# Side-chain swaps in a minibinder against a bacterial Fido domain-containing protein

The target is a bacterial Fido domain-containing protein.

Target sequence: MTGEVDTVLANMAYRDGLYDKVATAIRDIAGRHLFQDGNKRTAQAIAEQMMKSNGGAAAPAQIRNVVDQVGQGGLKTVEEISKALKTAN

Starting binder sequence: MKKSKSEKFEDAAEFIAEFFREIFKSDEALEIAKSKKADNPDYIEEAAKEFAKRYYEKFKDYPDDPPPPEVLFLPVYFGFKAAILFLR

The two are predicted to dock like this:
């Protein structure tokens, strides 16, 4: 149970920079369905808090748009997701 | 238009979002992040279990009552660990 969470956290820690860490969380939570329930909203909440706490510029609506694309399979890699977080949608 | 409404699913998602906001705004999250005990996975696991139980007991009688502690545990555990690793 906690092992899957620890793996996601390790994946995030491995990445360098705020946007790549947030992108990894979105990929692993929303894209891989980490939790039994609430994966998209959890990914959004975590991404919003990390952006807010670390001075990231991505707005909540932009984050939700990216999370939805990942959940639908439209964005797959950390690089794609990170780029989408940096650009206006 | 709202589709596929699962009250458990939507309620859990809403509580996870509020938990994250409360964790990062509360002294408890900061104290956990600063504690030398935070390197001990048993401490974080127990802290997440206790938080999920206290949160459920505090809000179970409200109109938008939370899901049971067993459902809340993993998101809370994630939130505490993320706070330690990625937030002050």
């Amino acid at each position: 149970m906690t092992g899957e969470v620890d793996t996601v956290l390790a994946n995030m820690a491995y990445r360098d920079g705020l946007y790549d860490k947030v992108a990894t969380a979105i990929r692993d939570i929303a894209g891989r369905h980490l939790f039994q329930d609430g994966n998209k909203r959890t990914a959004q909440a975590i991404a919003e808090q990390m952006m807010k706490s670390n001075g990231g510029a991505a707005a909540p609506a932009q984050i939700r748009n990216v999370v939805d694309q990942v959940g639908q399979g439209g964005l797959k890699t950390v690089e794609e997701i990170s780029k989408a977080l940096k650009t206006a949608n | 238009m709202k589709k596929s409404k699962s009250e458990k699913f939507e309620d859990a998602a809403e509580f996870i979002a509020e938990f994250f906001r409360e964790i990062f705004k509360s002294d408890e999250a900061l104290e956990i992040a600063k504690s030398k005990k935070a390197d001990n996975p048993d401490y974080i696991e127990e802290a997440a279990k206790e938080f999920a139980k206290r949160y459920y007991e505090k809000f179970k009688d409200y109109p938008d009552d939370p899901p049971p502690p067993e459902v809340l545990f993993l998101p809370v555990y994630f939130g505490f660990k993320a706070a330690i690793l990625f937030l002050r």

All structures and binding effects described here are computed predictions, not measurements.

## 1. Binder positions 9 and 75

With isoleucine in place of Phe9 and leucine in place of Pro75, the candidate is predicted to associate less readily than the starting design. Originally, Phe9 rests against target Asp37, and Pro75 against target Phe35. The candidate has no reliable bound arrangement, so neither swap can be singled out.

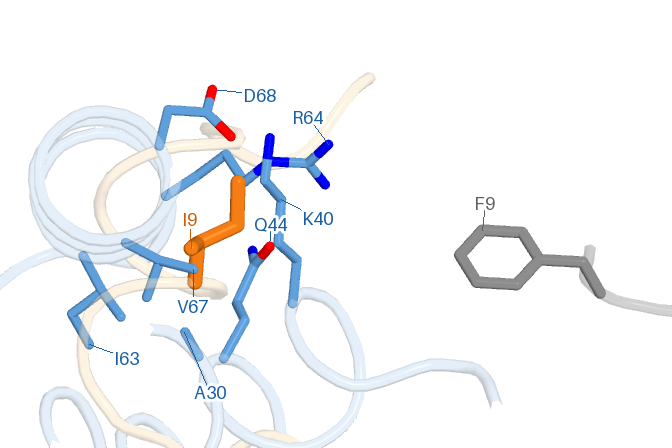
Isoleucine (orange) in place of Phe9 (gray), overlaid on the earlier pose, with target residues including Lys40, Gln44 and Arg64 in blue. Here and below, any dashes link polar atoms that lie close in one sampled model; the text follows the consensus of the predictions, so the two can differ.

## 2. Binder positions 12, 24, 74 and 78

According to the prediction, asparagine in place of Ala12, glutamine in place of Phe24, glutamate in place of Leu74 and aspartate in place of Phe78 make the binder far worse at holding the target. Leu74 and Phe78, on helix 4, cover a largely nonpolar target patch including Val5, Leu9, Phe35 and Ile46. Burying carboxylates there is probably costly, although no dependable pose confirms this.

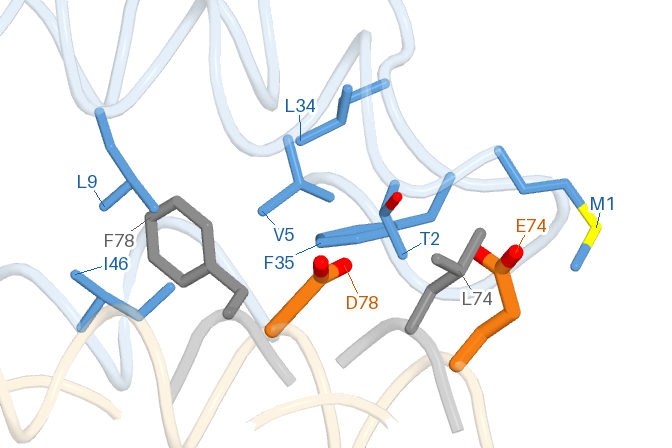
Aspartate at 78 and glutamate at 74, overlaid on the earlier pose, with target Val5, Leu9 and Phe35.

## 3. Binder positions 8, 14, 24 and 82

With leucine in place of Lys8, asparagine in place of Glu14, tyrosine in place of Phe24 and glycine in place of Ala82, predicted binding is reduced. Neutral asparagine cannot reproduce Glu14's salt bridge to target Arg41, and glycine may loosen helix 4. Both explanations are inferences, since the candidate's placement is uncertain.

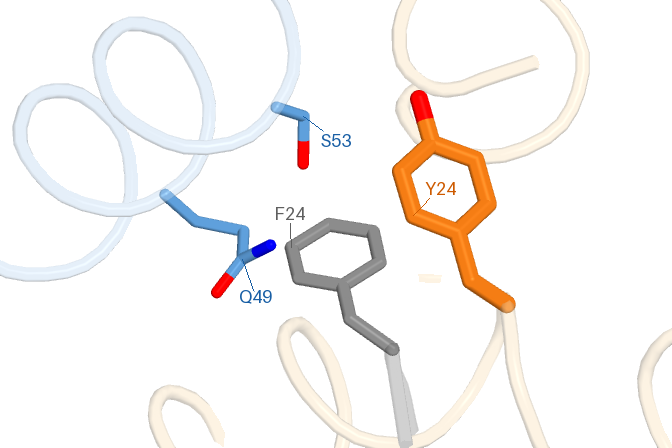
Tyrosine in place of Phe24, with target Gln49 and Ser53.

## 4. Binder positions 9 and 14

Given tyrosine in place of Phe9 and tryptophan in place of Glu14, the candidate is expected to fall short of the starting design in binding. Tyrosine adds a hydroxyl to the ring that meets target Asp37, while tryptophan puts uncharged bulk where glutamate pairs with target Arg41. Either could matter, as the new contacts are unresolved.

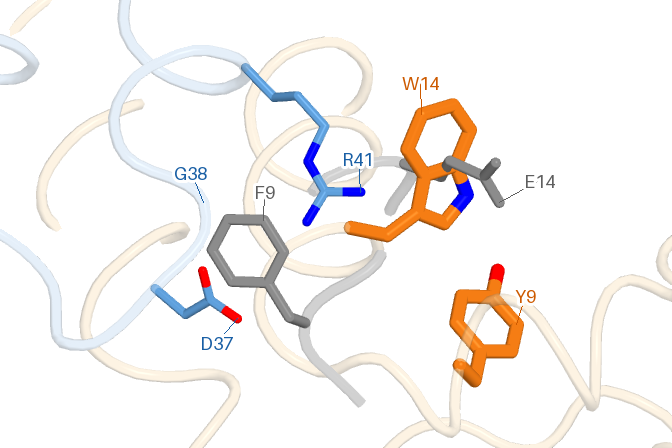
Tryptophan at 14 and tyrosine at 9, with target Asp37, Gly38 and Arg41.

## 5. Binder positions 20 and 85

The candidate carrying tryptophan in place of Phe20 and isoleucine in place of Leu85 is predicted to associate less readily. Phe20 lies against target Ala45, and Leu85 against target Leu9. Both replacements are hydrophobic, which suggests a problem of shape, perhaps crowding by the larger ring, but no settled pose shows it.

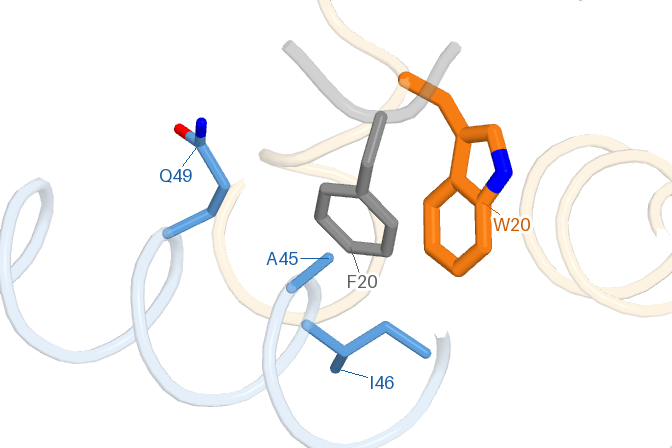
Tryptophan in place of Phe20, with target Ala45, Ile46 and Gln49.

## 6. Binder positions 8, 14, 74 and 86

In the prediction, arginine in place of Lys8, alanine in place of Glu14, isoleucine in place of Leu74 and methionine in place of Phe86 weaken the binder's hold. The swaps remove both the carboxylate facing target Arg41 and the ring lying among target Met12, Ala13, Lys21 and Met50. Without a trustworthy complex, their contributions remain unclear.

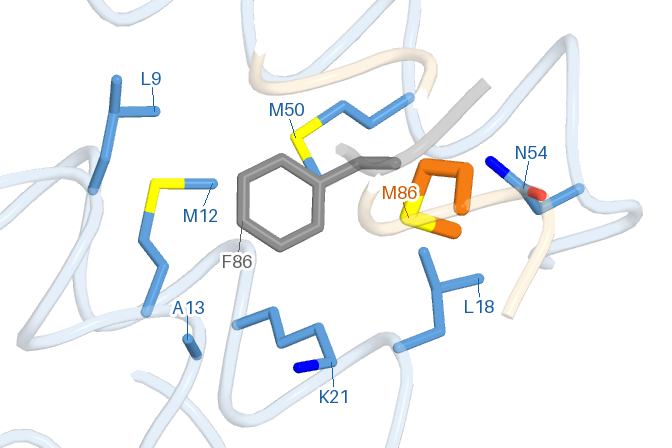
Methionine in place of Phe86, with target Met12, Ala13, Lys21 and Met50.

## 7. Binder positions 8 and 24

With arginine in place of Lys8 and tyrosine in place of Phe24, computed binding is about unchanged. Neither residue at position 8 engages the target steadily. Tyr24 keeps the contact with target Gln49 and adds target Ile46, but binder Lys25 now approaches target Lys52, and repulsion may offset any gain. The starting design remains the best design so far.

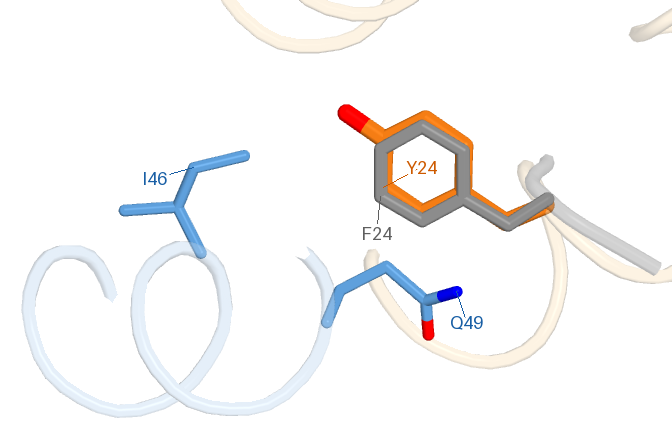
Tyrosine in place of Phe24, with target Ile46 and Gln49.

## 8. Binder positions 13 and 77

Given proline in place of Ala13 and phenylalanine in place of Tyr77, the candidate is expected to bind less well than the best design so far. Phenylalanine lacks the hydroxyl for Tyr77's hydrogen bond to target Asp6, and proline may distort helix 1 near target Gly38. The modelled complex is too uncertain to distinguish these possibilities.

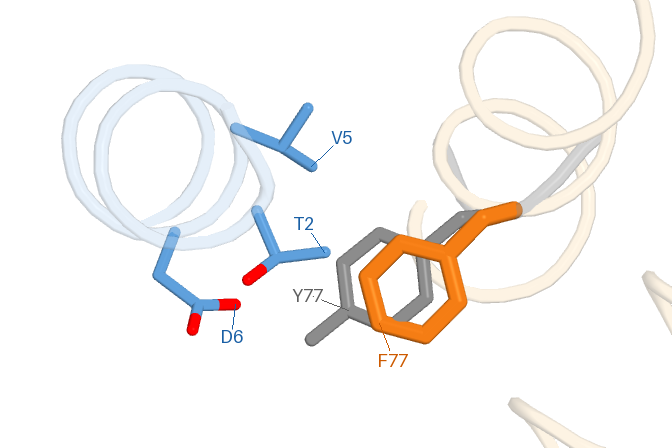
Phenylalanine in place of Tyr77, with target Thr2, Val5 and Asp6.

## 9. Binder positions 8, 74, 81 and 86

With tryptophan in place of Lys8, methionine in place of Leu74 and tyrosine in place of both Lys81 and Phe86, the candidate is predicted to associate far less readily. No convincing pose emerges. Plausible costs are losing Lys81's salt bridge to target Asp6 and bringing a hydroxyl into the site between target Met12 and Met50.

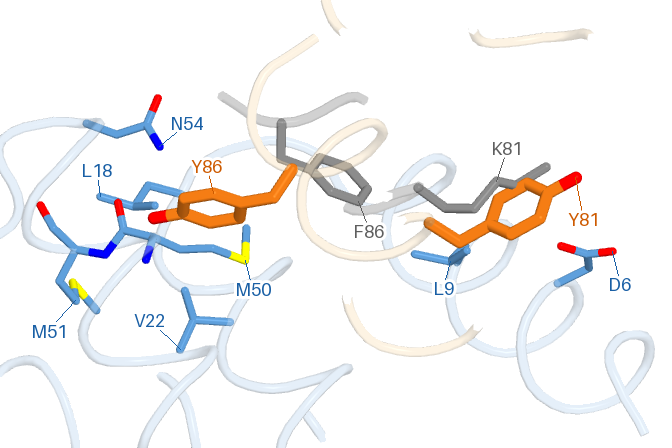
Tyrosines at 81 and 86, overlaid on the earlier pose, with target Asp6, Leu9 and Met50.

## 10. Binder positions 13 and 87

According to the prediction, glutamine in place of Ala13 and serine in place of Leu87 make the binder worse at holding the target. Ala13 grazes target Gly38, where a longer side chain may not fit, and small, polar serine is unlikely to cover target Met50 as Leu87 does. The new geometry is undetermined.

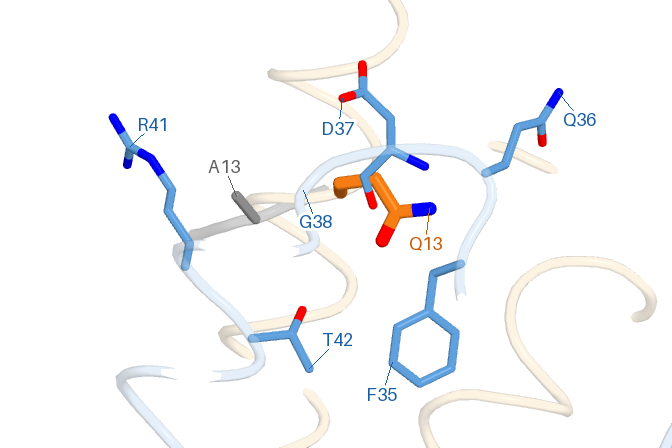
Glutamine in place of Ala13, with target Asp37, Gly38 and Arg41.

## 11. Binder positions 9, 24, 74 and 85

With leucine in place of Phe9, tyrosine in place of Phe24, methionine in place of Leu74 and glutamine in place of Leu85, predicted binding is reduced. Tyr24 is tolerated in candidate 7, so suspicion falls on the other swaps, at positions facing target Asp37, Phe35 and Leu9. The candidate cannot be placed firmly enough to say more.

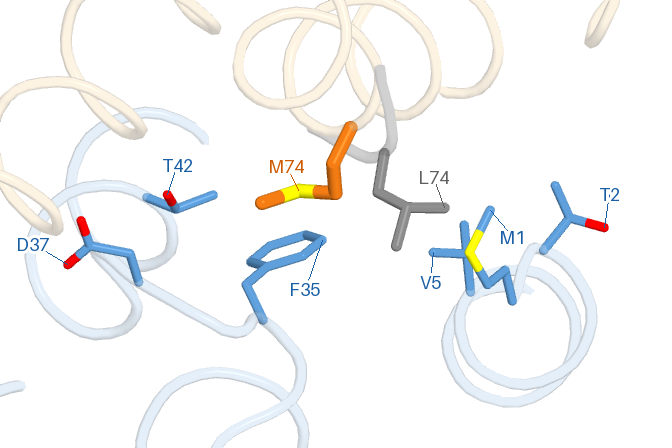
Methionine in place of Leu74, overlaid on the earlier pose, with target Met1, Thr2 and Phe35.

## 12. Binder positions 13, 16, 25 and 75

Given glycine in place of Ala13, glutamine in place of Ile16, threonine in place of Lys25 and leucine in place of Pro75, the candidate is expected to surpass the best design so far in binding. All four swaps are carried forward.

Whereas Ile16 only brushes target Asp37, the Gln16 amide forms hydrogen bonds to that residue's backbone and to target Thr42. Leu75 retains the contact with target Phe35, Gly13 skims target Gly38 and Arg41, and Thr25 lightly meets target Gln49. The binder also shifts: its Asp11 pairs with target Arg41 and its Leu85 reaches target Met12 and Ala13, while its Leu74 and Phe78 leave target Phe35. The hydrogen bonds are an attractive explanation, but no swap is tested alone.

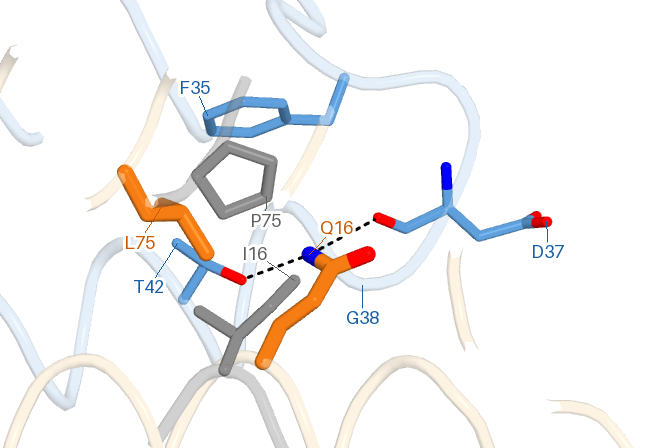
Glutamine at 16 and leucine at 75, with target Phe35, Asp37 and Thr42.

## 13. Binder positions 24 and 82

With methionine in place of Phe24 and isoleucine in place of Ala82, the candidate is predicted to associate far more readily than the best design so far. Both swaps are kept.

Ala82 scarcely reaches target Leu9, whereas Ile82 fits against target Leu9, Met12 and Ile46, apparently filling a hydrophobic gap. Flexible Met24 keeps target Gln49 and exchanges target Met50 and Ser53 for Ala45 and Ile46. Elsewhere, binder Phe78 gains target Val8 and Ile29, and binder Gln16 gains target Phe35, although binder Phe20 loses target Ala45 and Gln49. Closer nonpolar packing probably underlies the pair's effect.

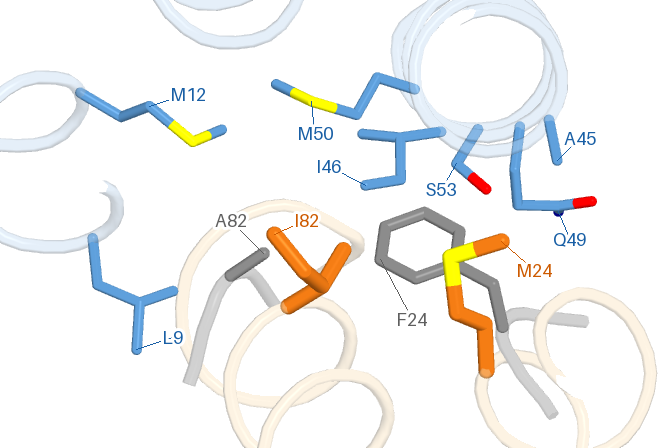
Methionine at 24 and isoleucine at 82, with target Leu9, Met12, Ile46 and Gln49.

## 14. Binder positions 12 and 85

As modelled, phenylalanine in place of Ala12 and valine in place of Leu85 leave the binder about as good at holding the target, and neither is kept. The ring only grazes target Asp37, as alanine does, and valine gives up a marginal contact with target Leu9. Both positions appear peripheral in this design.

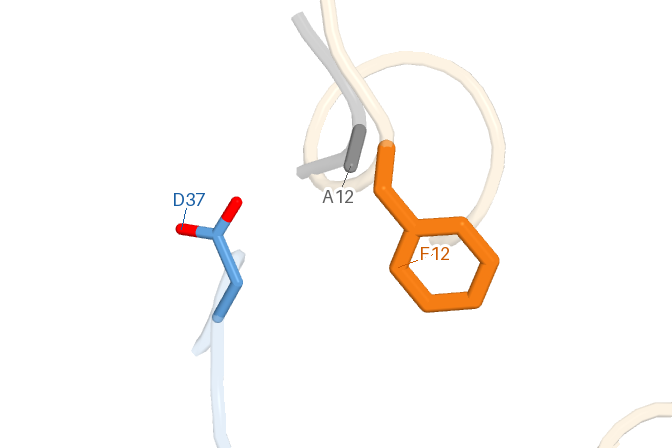
Phenylalanine in place of Ala12, with target Asp37.

## 15. Binder positions 17, 74, 78 and 85

With asparagine in place of both Ala17 and Leu74, tyrosine in place of Phe78 and glutamine in place of Leu85, predicted binding is greatly reduced. Phe78 by now occupies a pocket of target Val5, Val8, Leu9, Ile29, Leu34, Phe35 and Ile46, whose side chains offer a hydroxyl no good partner. However, every swap adds polarity, and no reliable pose locates the damage.

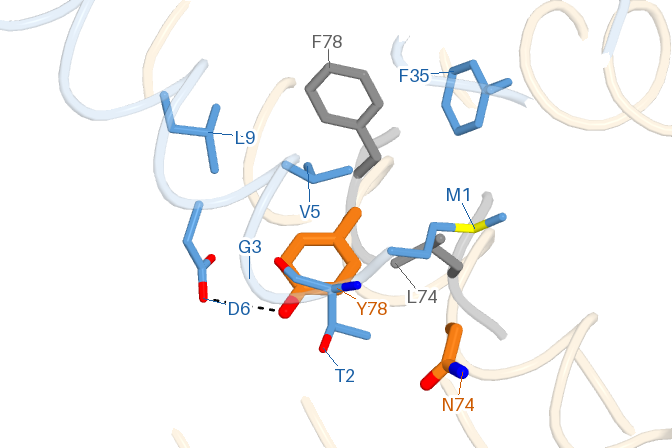
Tyrosine at 78 and asparagine at 74, with target Thr2, Val5, Leu9 and Phe35.

## 16. Binder positions 16 and 21

Given asparagine in place of Gln16 and isoleucine in place of Arg21, the candidate is expected to fall far short of the best design so far in binding. Asn16, one methylene shorter, loses the hydrogen bonds to target Asp37 and Thr42 and the contact with target Phe35. Ile21 still meets target Ala45 but forfeits the salt bridge to target Glu48. Taken together, these polar links appear important, and they depend on reach and charge.

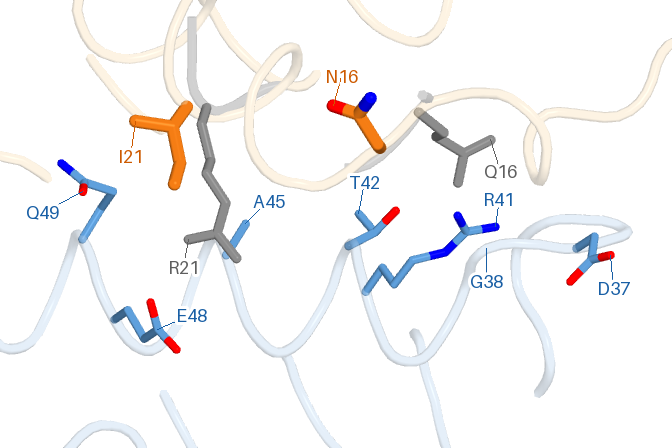
Asparagine at 16 and isoleucine at 21, with target Asp37, Thr42, Ala45 and Glu48.

## 17. Binder positions 21, 77, 78 and 87

With methionine in place of both Arg21 and Leu87, aspartate in place of Tyr77 and glutamate in place of Phe78, the candidate is predicted to associate far less readily. Its placement is unresolved. In the previous arrangement, Asp77 would face the like charge of target Asp6, Glu78 would enter the hydrophobic pocket, and target Glu48 would lose its partner.

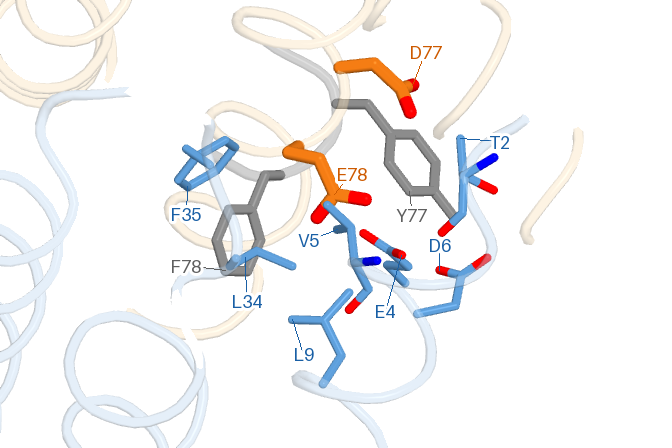
Glutamate at 78 and aspartate at 77, overlaid on the earlier pose, with target Val5, Asp6 and Phe35.

## 18. Binder positions 17 and 74

According to the prediction, leucine in place of Ala17 and asparagine in place of Leu74 make the binder far worse at holding the target. Ala17 sits against target Arg41, perhaps with little room to spare, and asparagine may replace Leu74 poorly against target Thr2 and Val5. Candidate 15 also enlarges residue 17 and carries Asn74, but neither candidate yields a clear pose or separates these effects.

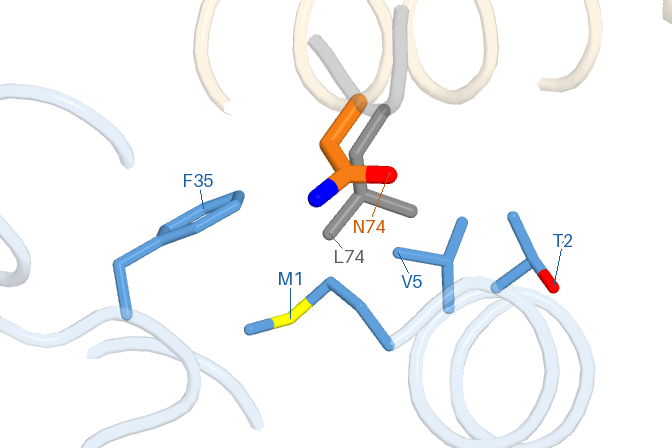
Asparagine in place of Leu74, with target Met1, Thr2, Val5 and Phe35.

## 19. Binder positions 20 and 74

With valine in place of Phe20 and isoleucine in place of Leu74, predicted binding is improved, and both swaps are kept. Val20 retains target Ile46 but loses Thr42, while Ile74 retains target Thr2 and trades Val5 for Met1. Compact, branched side chains may seat more comfortably, though the contacts themselves do not explain the gain.

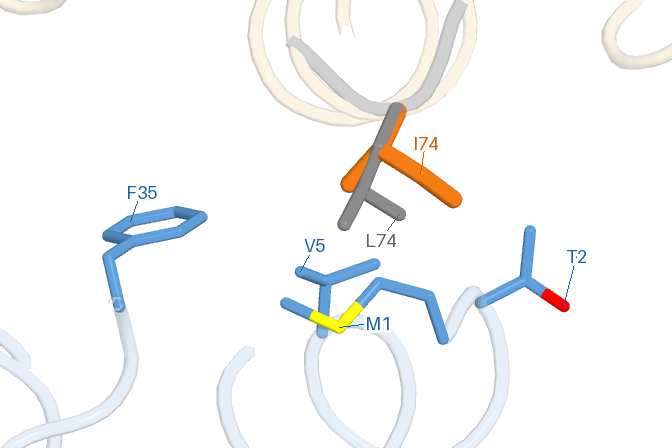
Isoleucine in place of Leu74, with target Met1, Thr2, Val5 and Phe35.

## What the target wants from a binder

Candidate 19 is the best design overall and is predicted to bind far better than the start. It combines its own swaps with those of candidates 12 and 13.

Final binder sequence: MKKSKSEKFEDAGEFQAEFVREIMTSDEALEIAKSKKADNPDYIEEAAKEFAKRYYEKFKDYPDDPPPPEVLFILVYFGFKIAILFLR

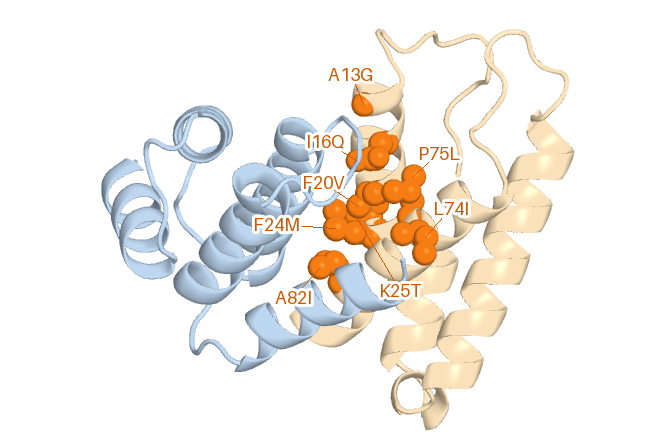
The final complex, with the target pale blue, the binder pale orange and the side chains that differ from the start as orange spheres.

The predictions favor a hydrophobic face on binder helix 4. Phe78 fills the pocket around target Val5, Ile29 and Phe35, Ile82 spans target Leu9, Met12 and Ile46, and Phe86 and the adjoining loop residue Leu87 cover target Met50. Ile74 and Leu75 extend this face, while Tyr77 adds a hydrogen bond to target Asp6.

On helix 1, they favor aliphatic side chains at 20 and 24 against target Ile46, and probably small residues at 13 and 17. Polar groups suit sites where they reach a partner: Gln16 with target Thr42 and the Asp37 backbone, Arg21 with target Glu48, and the nearby loop residue Asp11 with target Arg41.

The predictions disfavor charged or polar replacements at binder positions 74 and 78, a shorter amide at 16, and loss of Arg21, Tyr77 or Phe86. Because every candidate combines swaps, each of these single-position preferences remains an inference.